Client: How does a helical minibinder grip a site made largely of loops, where prolines and leucines lie among charged side chains and exposed backbone? The target is a FAS1 domain-containing protein from Kushneria.

Target sequence: MKTLYRSVWVAACLVLASGGMAPMVQAQAGAQSAPQQQPGDITEHENQTLLETLKASGHFNTLVKAIDEAGMSDMLNDNGPYTVFAPTDEAFARLPQGEREALLGGEHEEWLKKVLRYHMLPGMVPASEFNVLGRPQALVGQLGLKAQDGRYFVNDVPVDPQEIRAHNGIVHPIEGVLIPWDATGLRPDT

Starting binder, 63 residues: DELEEEIEEIEEILEKISEIIDKLMDLADKVDDELAKIAFKLAFEYAMLRNELAKYKARRAAQ

This is the structural model for those sequences.
Amino acid sequence: MKTLYRSVWVAACLVLASGGMAPMVQAQAGAQSAPQQQPGDITEHENQTLLETLKASGHFNTLVKAIDEAGMSDMLNDNGPYTVFAPTDEAFARLPQGEREALLGGEHEEWLKKVLRYHMLPGMVPASEFNVLGRPQALVGQLGLKAQDGRYFVNDVPVDPQEIRAHNGIVHPIEGVLIPWDATGLRPDT
Amino acid sequence: DELEEEIEEIEEILEKISEIIDKLMDLADKVDDELAKIAFKLAFEYAMLRNELAKYKARRAAQ
């Protein structure tokens, strides 16, 4: 029952990887454009996984701890690609105390996993694609993406326009925690 | 046109599938690690499909 789509996925991944070889020839032609200055060195993060990137920033300590408690660290190190809307430590601090305790207190692992998966899209989704996707499917539920007048939002939460690229994904820092709709009663009453 | 109507019908079906997958993810985490892994893989592949469809629709709307 799972053999059919597994075979299709493997073949699709191999074809996409093979199709990437042609740009190496074009990259040689592009070397003549190298005089253009680029702000910052974005390639420094592309040798790091999503988890390593979150740790190295120093602004996502609460998120990193939550990922570890949920048992999702390996997912961010070895799998992907993912796009992660990463709440800052300040964003977690803005949650009402009861809601923060319910999420981070260690008693509601399934709810924490659902909340964390709601912050994640499969694939690489740079901010330039927000309006193209509009309401993409996250790993759980749908997110509302918007880009307008140089400002970016997910579910009306402001998104830092400086995305961080990792080896296996993209990190978008955000100023609030995204809470999914709870259809099955996982959310604690407290 | 007829193609756009077919896409809308497919999207209604996909919305029902999205609801089923979300419920499966919630329930699978409560029951069994192996079921949770299967549900997660399904949710990932489904989300990829939904997002590719959204890109297709956006390109059609820009024409």
């Amino acid at each position: 029952m799972k053999t059919l789509y597994r075979s299709v996925w493997v073949a699709a991944c191999l074809v996409l990887a093979s199709g990437g070889m042609a740009p190496m020839v074009q990259a040689q032609a592009g070397a003549q454009s190298a005089p253009q200055q680029q702000p910052g060195d974005i390639t420094e993060h592309e040798n790091q996984t999503l988890l390593e990137t979150l740790k190295a920033s120093g602004h996502f300590n609460t998120l990193v701890k939550a990922i570890d408690e949920a048992g999702m660290s390996d997912m961010l190190n070895d799998n992907g690609p993912y796009t992660v809307f990463a709440p800052t430590d300040e964003a977690f601090a803005r949650l009402p105390q009861g809601e923060r305790e319910a999420l981070l207190g260690g008693e509601h692992e399934e709810w924490l996993k659902k909340v964390l998966r709601y912050h994640m899209l499969p694939g690489m989704v740079p901010a330039s694609e927000f309006n193209v996707l509009g309401r993409p499917q996250a790993l759980v539920g749908q997110l509302g993406l918007k880009a307008q007048d140089g400002r970016y939002f997910v579910n009306d939460v402001p998104v830092d326009p400086q995305e961080i690229r990792a080896h296996n994904g993209i990190v978008h820092p955000i100023e609030g925690v995204l809470i999914p709709w709870d259809a099955t009663g996982l959310r604690p009453d407290t | 046109d007829e193609l756009e109507e077919e896409i809308e019908e497919i999207e209604e079906i996909l919305e029902k599938i999205s609801e089923i997958i979300d419920k499966l993810m919630d329930l699978a985490d409560k029951v069994d690690d192996e079921l949770a892994k299967i549900a997660f893989k399904l949710a990932f592949e489904y989300a990829m499909l939904r997002n590719e469809l959204a890109k297709y629709k956006a390109r059609r709307a820009a024409q």

Consultant: It has to cover greasy surface while leaving polar groups with partners. All structures and binding outcomes here come from computation rather than measurement. Each round is compared with the baseline, the best design so far.

Client: Round one brings p.Glu15Gln, p.Lys23Glu, p.Lys41Leu and p.Phe44Ala to the binder. Glu15 grazes target Gln142, Lys23 meets target Thr184, Lys41 has no steady partner, and Phe44 lies against target Tyr82, Pro122 and Leu139. Is predicted binding tightened or loosened?

Consultant: Loosened, by the look of it, and no reliable pose emerges. Removing the Phe44 ring from helix 2 plausibly empties a hydrophobic patch, though the four mutations cannot be separated.

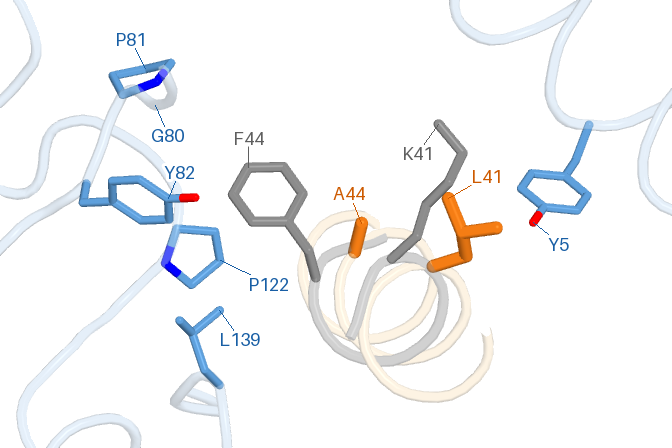
Binder p.Phe44Ala and p.Lys41Leu, overlaid on the earlier pose with target Tyr82, Pro122 and Leu139; old side chains are gray, new ones orange and target residues blue. Each close-up shows one of several predicted models, with close polar atoms joined by dashes; some don't hold up in repeat predictions, and the text doesn't count them.

Client: Round two combines p.Lys16Glu, p.Asp22Tyr, p.Arg50Gln and p.Asn51Met. Lys16 lacks a steady contact, Asp22 hydrogen-bonds to the target's Gly141 backbone, and Arg50 leans on target Gln137. Asn51 bonds to that glutamine's backbone and touches target Pro136. Is this a stronger or weaker predicted binder?

Consultant: Weaker, as modelled, with its placement uncertain. Replacing two polar groups that bond to backbone may be the cost.

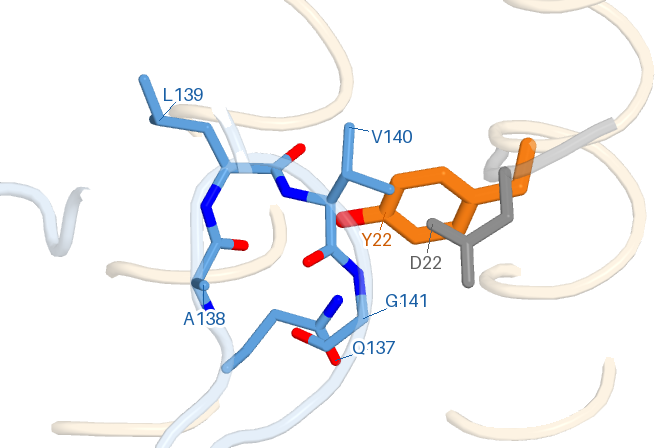
Binder p.Asp22Tyr, overlaid on the earlier pose with target Gln137 through Gly141.

Client: Round three pairs p.Asp26Gln with p.Lys55Gly. Asp26 forms a salt bridge with target Lys114, bonds to Thr184 and touches Leu186, near the target's like-charged Asp182. Lys55 pairs with target Glu129 and touches Leu133. Is this likely to harm binding?

Consultant: Yes, harm is predicted, and there is no dependable pose. Both mutations remove a salt-bridging charge, which may outweigh any relief from repulsion.

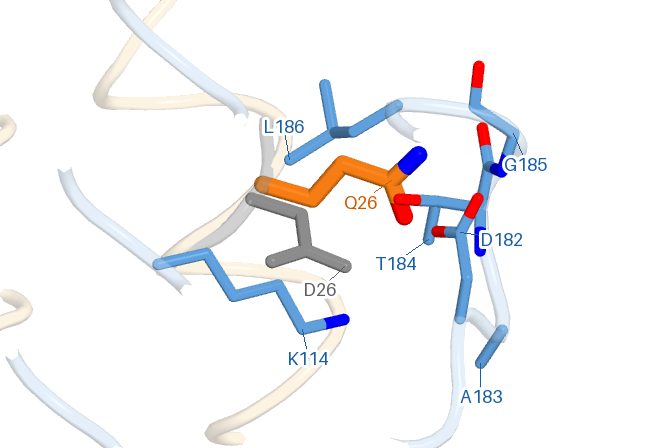
Binder p.Asp26Gln, overlaid on the earlier pose with target Lys114, Asp182 and Thr184.

Client: Round four is p.Ala54Leu, on helix 2, where alanine just brushes target Val132 and Leu133. I'm curious whether it leaves the target bound more firmly.

Consultant: Yes, far more firmly in the prediction, and it becomes the baseline. Leu54 settles against target Leu133 and Pro136, probably filling hydrophobic space that alanine cannot reach. The pose shifts: on helix 1, Ser18 gains a hydrogen bond to target Gln142, and Ile21 and Asp22 engage target Gln137, while binder Asp26 loses its salt bridge.

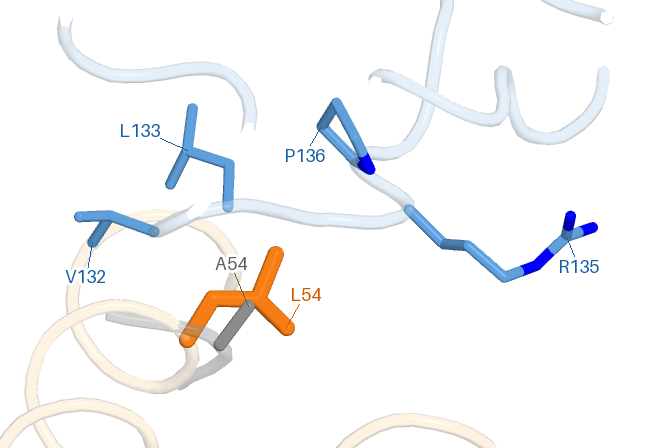
Binder p.Ala54Leu with target Val132, Leu133, Arg135 and Pro136.

Client: Round five, p.Leu54Trp, replaces that leucine against target Leu133 and Pro136. Is binding tightened or loosened?

Consultant: Greatly loosened, by the look of the model. Tryptophan only skims target Leu133 and Arg135, and the binder shifts, losing hydrogen bonds from its Ser18 and Asp22. The ring seems too bulky to sit where leucine does.

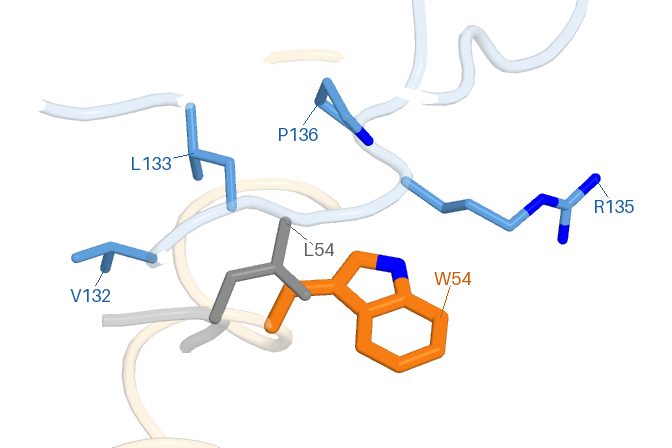
Binder p.Leu54Trp with target Leu133, Arg135 and Pro136.

Client: Round six has p.Ala47Arg and p.Leu54Phe. Ala47 rests on target Pro122, and Leu54 on target Leu133 and Pro136. Stronger or weaker than the baseline?

Consultant: Much weaker, as predicted, with no trustworthy pose. Arginine may crowd the proline, or the rigid phenyl ring may fit poorly.

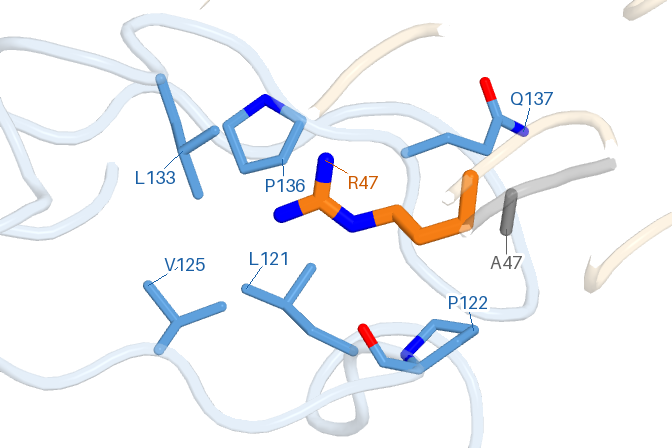
Binder p.Ala47Arg, overlaid on the earlier pose with target Pro122, Pro136 and Gln137.

Client: Round seven is p.Arg50Tyr. Arg50 now bonds to the target's Arg135 backbone and lies along its Gln137. Is that likely to be harmful?

Consultant: No, it is predicted to be about neutral, so the baseline stays. Tyrosine contacts target Pro136, Gln137 and Gln142, and that broader packing may offset the lost hydrogen bond.

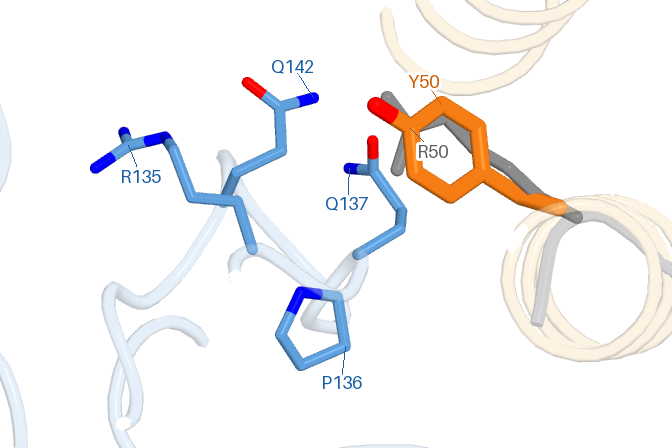
Binder p.Arg50Tyr with target Pro136, Gln137 and Gln142, the old binder overlaid on the new pose.

Client: Round eight joins p.Asp29Glu and p.Leu54Tyr. Asp29 forms a salt bridge with target Arg117, and Leu54 covers target Leu133 and Pro136. Would you expect a firmer hold?

Consultant: No, the computed hold is far less firm. Glu29 keeps the bridge, but Tyr54 hardly reaches target Val132 and Leu133, and the pose moves. Neither mutation is isolated, but a poor aromatic fit would agree with the tryptophan result.

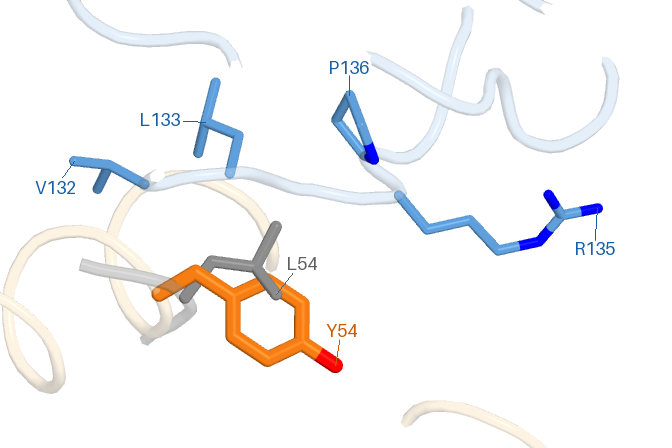
Binder p.Leu54Tyr with target Val132, Leu133 and Pro136.

Client: Round nine brings p.Asp1Ser, p.Asp22His, p.Leu49Ala and p.Arg50His. Asp1 and Leu49 have no steady partners, Asp22 bonds to target Gln137, and Arg50 engages target Arg135 and Gln137. Tightened or loosened?

Consultant: Sharply loosened, the prediction suggests. In a shifted pose, His22 touches target Val140 and His50 touches target Gln137, neither making a hydrogen bond. Binder Ser1 and Ala49 stay unengaged. The lost bonds may matter, but no single mutation can be blamed.

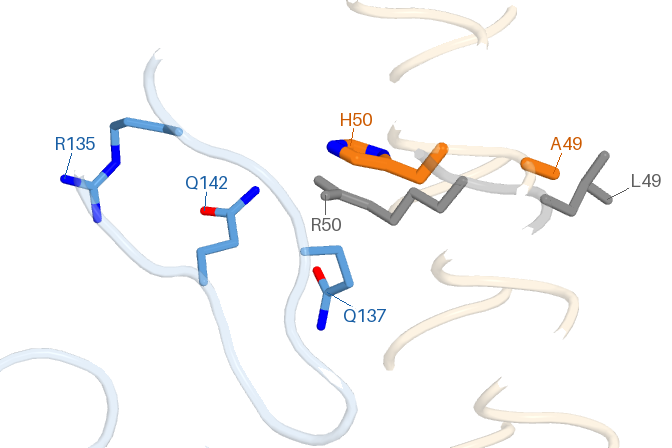
Binder p.Arg50His and p.Leu49Ala with target Arg135, Gln137 and Gln142, the old binder overlaid on the new pose.

Client: Round ten has p.Ile21Val and p.Met48Ile. Ile21 touches target Gln137, and Met48 covers target Pro122 and Gly123. Is this variant stronger or weaker?

Consultant: Stronger, as predicted, and both mutations enter the baseline. Val21 keeps target Gln137, and Ile48 keeps target Pro122. Binder Asp22 regains its bond to the target's Gly141 backbone, and binder Met25 reaches target Leu139. The compact, branched side chains may let the helices seat better.

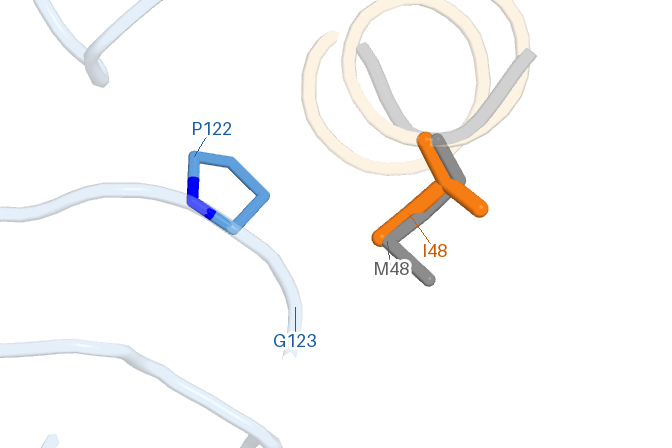
Binder p.Met48Ile with target Pro122 and Gly123.

Client: Round eleven pairs p.Glu15Asp with p.Lys55Arg. Glu15 grazes target Gln142, while Lys55 bridges to target Glu129 and touches Val132 and Leu133. Is harm likely?

Consultant: Yes, considerable harm is predicted. Asp15 has no steady contact, while Arg55 keeps the bridge and adds a bond to the target's Met124 backbone. However, the pose shifts and binder Ser18, Val21 and Met25 lose contacts, which may outweigh that gain.

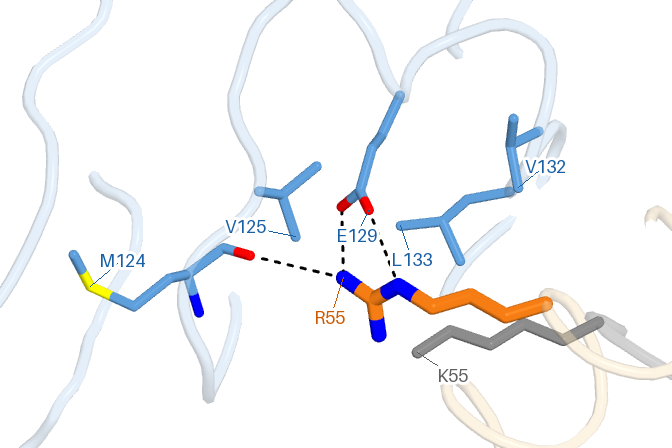
Binder p.Lys55Arg with target Met124, Glu129 and Leu133.

Client: Round twelve is p.Asp29Gln with p.Leu54Met. Asp29 pairs with target Arg117 near the like-charged Glu110, and Leu54 still meets target Leu133 and Pro136. I'd value your insight: is the target held more firmly?

Consultant: No, far less firmly in the model, which finds no convincing pose. Losing the salt bridge, leucine's branched shape, or both could explain it.

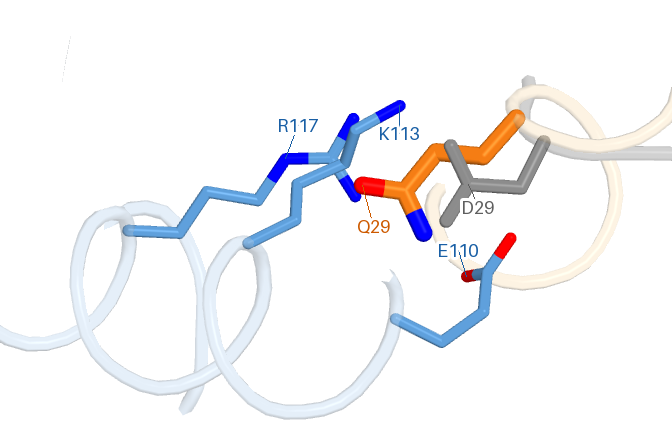
Binder p.Asp29Gln, overlaid on the earlier pose with target Glu110, Lys113 and Arg117.

Client: Round thirteen combines p.Ser18Asn, p.Val21His, p.Asp29Phe and p.Leu54Gln. Ser18 bonds to target Gln137 and Gln142, and Val21 touches that Gln137. Asp29 pairs with target Arg117, and Leu54 covers target Leu133 and Pro136. Does binding tighten or loosen?

Consultant: It is predicted to loosen greatly. Without a reliable pose, new contacts cannot explain why, though a salt-bridging charge and a hydrophobic anchor disappear together.

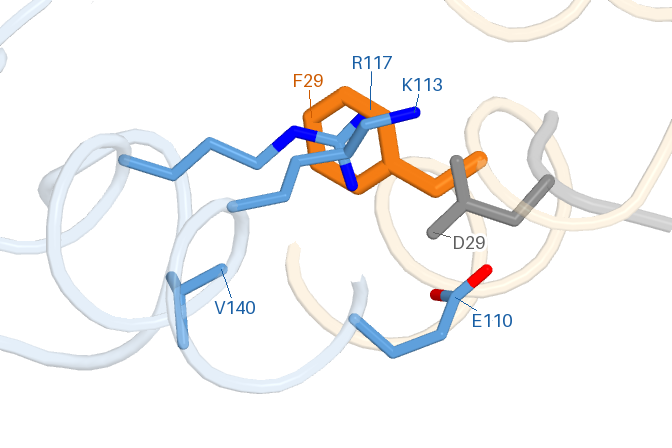
Binder p.Asp29Phe, overlaid on the earlier pose with target Glu110, Arg117 and Val140.

Client: Round fourteen brings p.Met25Ile, p.Arg50His, p.Asn51Gln and p.Lys55Arg. Met25 lies against target Arg117 and Leu139. Arg50 and Asn51 bond to the target backbone at Arg135 and Pro122, respectively, and Lys55 engages target Glu129, Val132 and Leu133. Stronger or weaker?

Consultant: Stronger, as computed, and all four carry forward. Ile25 keeps both partners. His50 lies against target Pro136 and Gln137, bonding to the latter's backbone. Gln51 keeps the backbone bond and adds target Leu133, while Arg55 retains target Glu129 and Leu133. The added packing may help. His50 and Arg55 each appear in a much poorer variant too, so their effects may depend on the accompanying mutations.

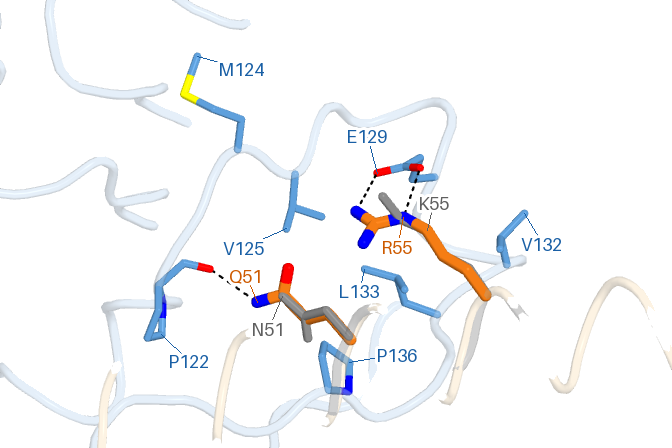
Binder p.Asn51Gln and p.Lys55Arg with target Pro122, Glu129 and Leu133, the old binder overlaid on the new pose.

Client: Round fifteen is p.Glu9Leu, on helix 1, where glutamate brushes target Leu4 and Tyr5. Is it likely to harm binding?

Consultant: No, it is predicted to be roughly neutral, and the baseline stands. Leu9 meets target Val8, but binder Glu52 loses target Val15, perhaps an even trade.

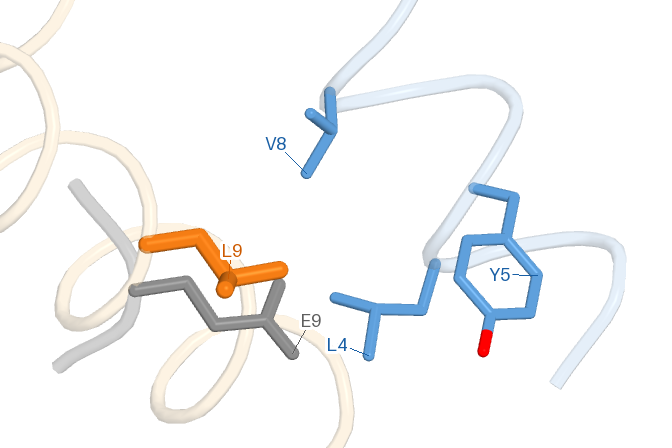
Binder p.Glu9Leu with target Leu4, Tyr5 and Val8.

Client: Which design is best overall?

Consultant: The one from round fourteen, carrying p.Ile21Val, p.Met25Ile, p.Met48Ile, p.Arg50His, p.Asn51Gln, p.Ala54Leu and p.Lys55Arg. It is predicted to bind far better than the start, with a confidently modelled interface.

Its sequence: DELEEEIEEIEEILEKISEIVDKLIDLADKVDDELAKIAFKLAFEYAILHQELLRYKARRAAQ

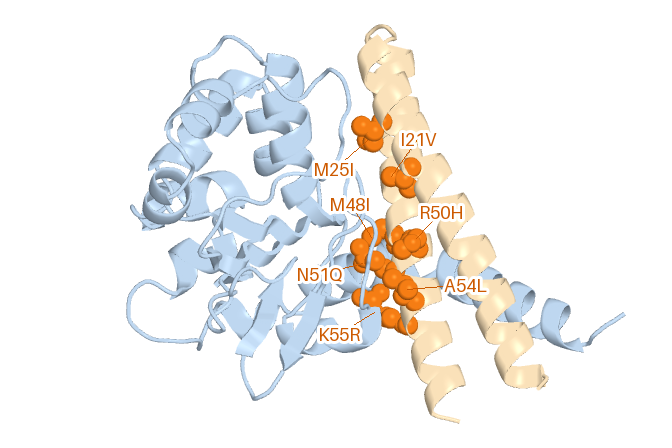
The whole final complex, target pale blue and binder pale orange, with side chains that differ from the start as orange spheres.

Client: So what does this target want from a binder?

Consultant: Most clearly, the predictions favor leucine at binder position 54, against target Leu133 and Pro136. Alanine and tryptophan do far worse, as do combinations containing phenylalanine, tyrosine, methionine or glutamine there.

The remaining evidence comes mostly from contacts and grouped mutations. On helix 2, the favored design puts Phe40 on target Met75 and Leu139, Phe44 on target Tyr82 and Pro122, and small Ala47 and branched Ile48 on that same proline. Binder His50 and Gln51 bond to target backbone, although position 50 also tolerates tyrosine, and a positive charge at 55 meets target Glu129.

On helix 1, the predictions favor short polar Ser18 and Asp22 for bonding to the target's Gln137 to Gln142 loop, aliphatic residues at 21 and 25, and an acid at 29 facing target Arg117. They argue against aromatic rings at 54 and, more tentatively, against bulk at 22 or 47, stripping the ring from 44, or neutralizing 29 or 55.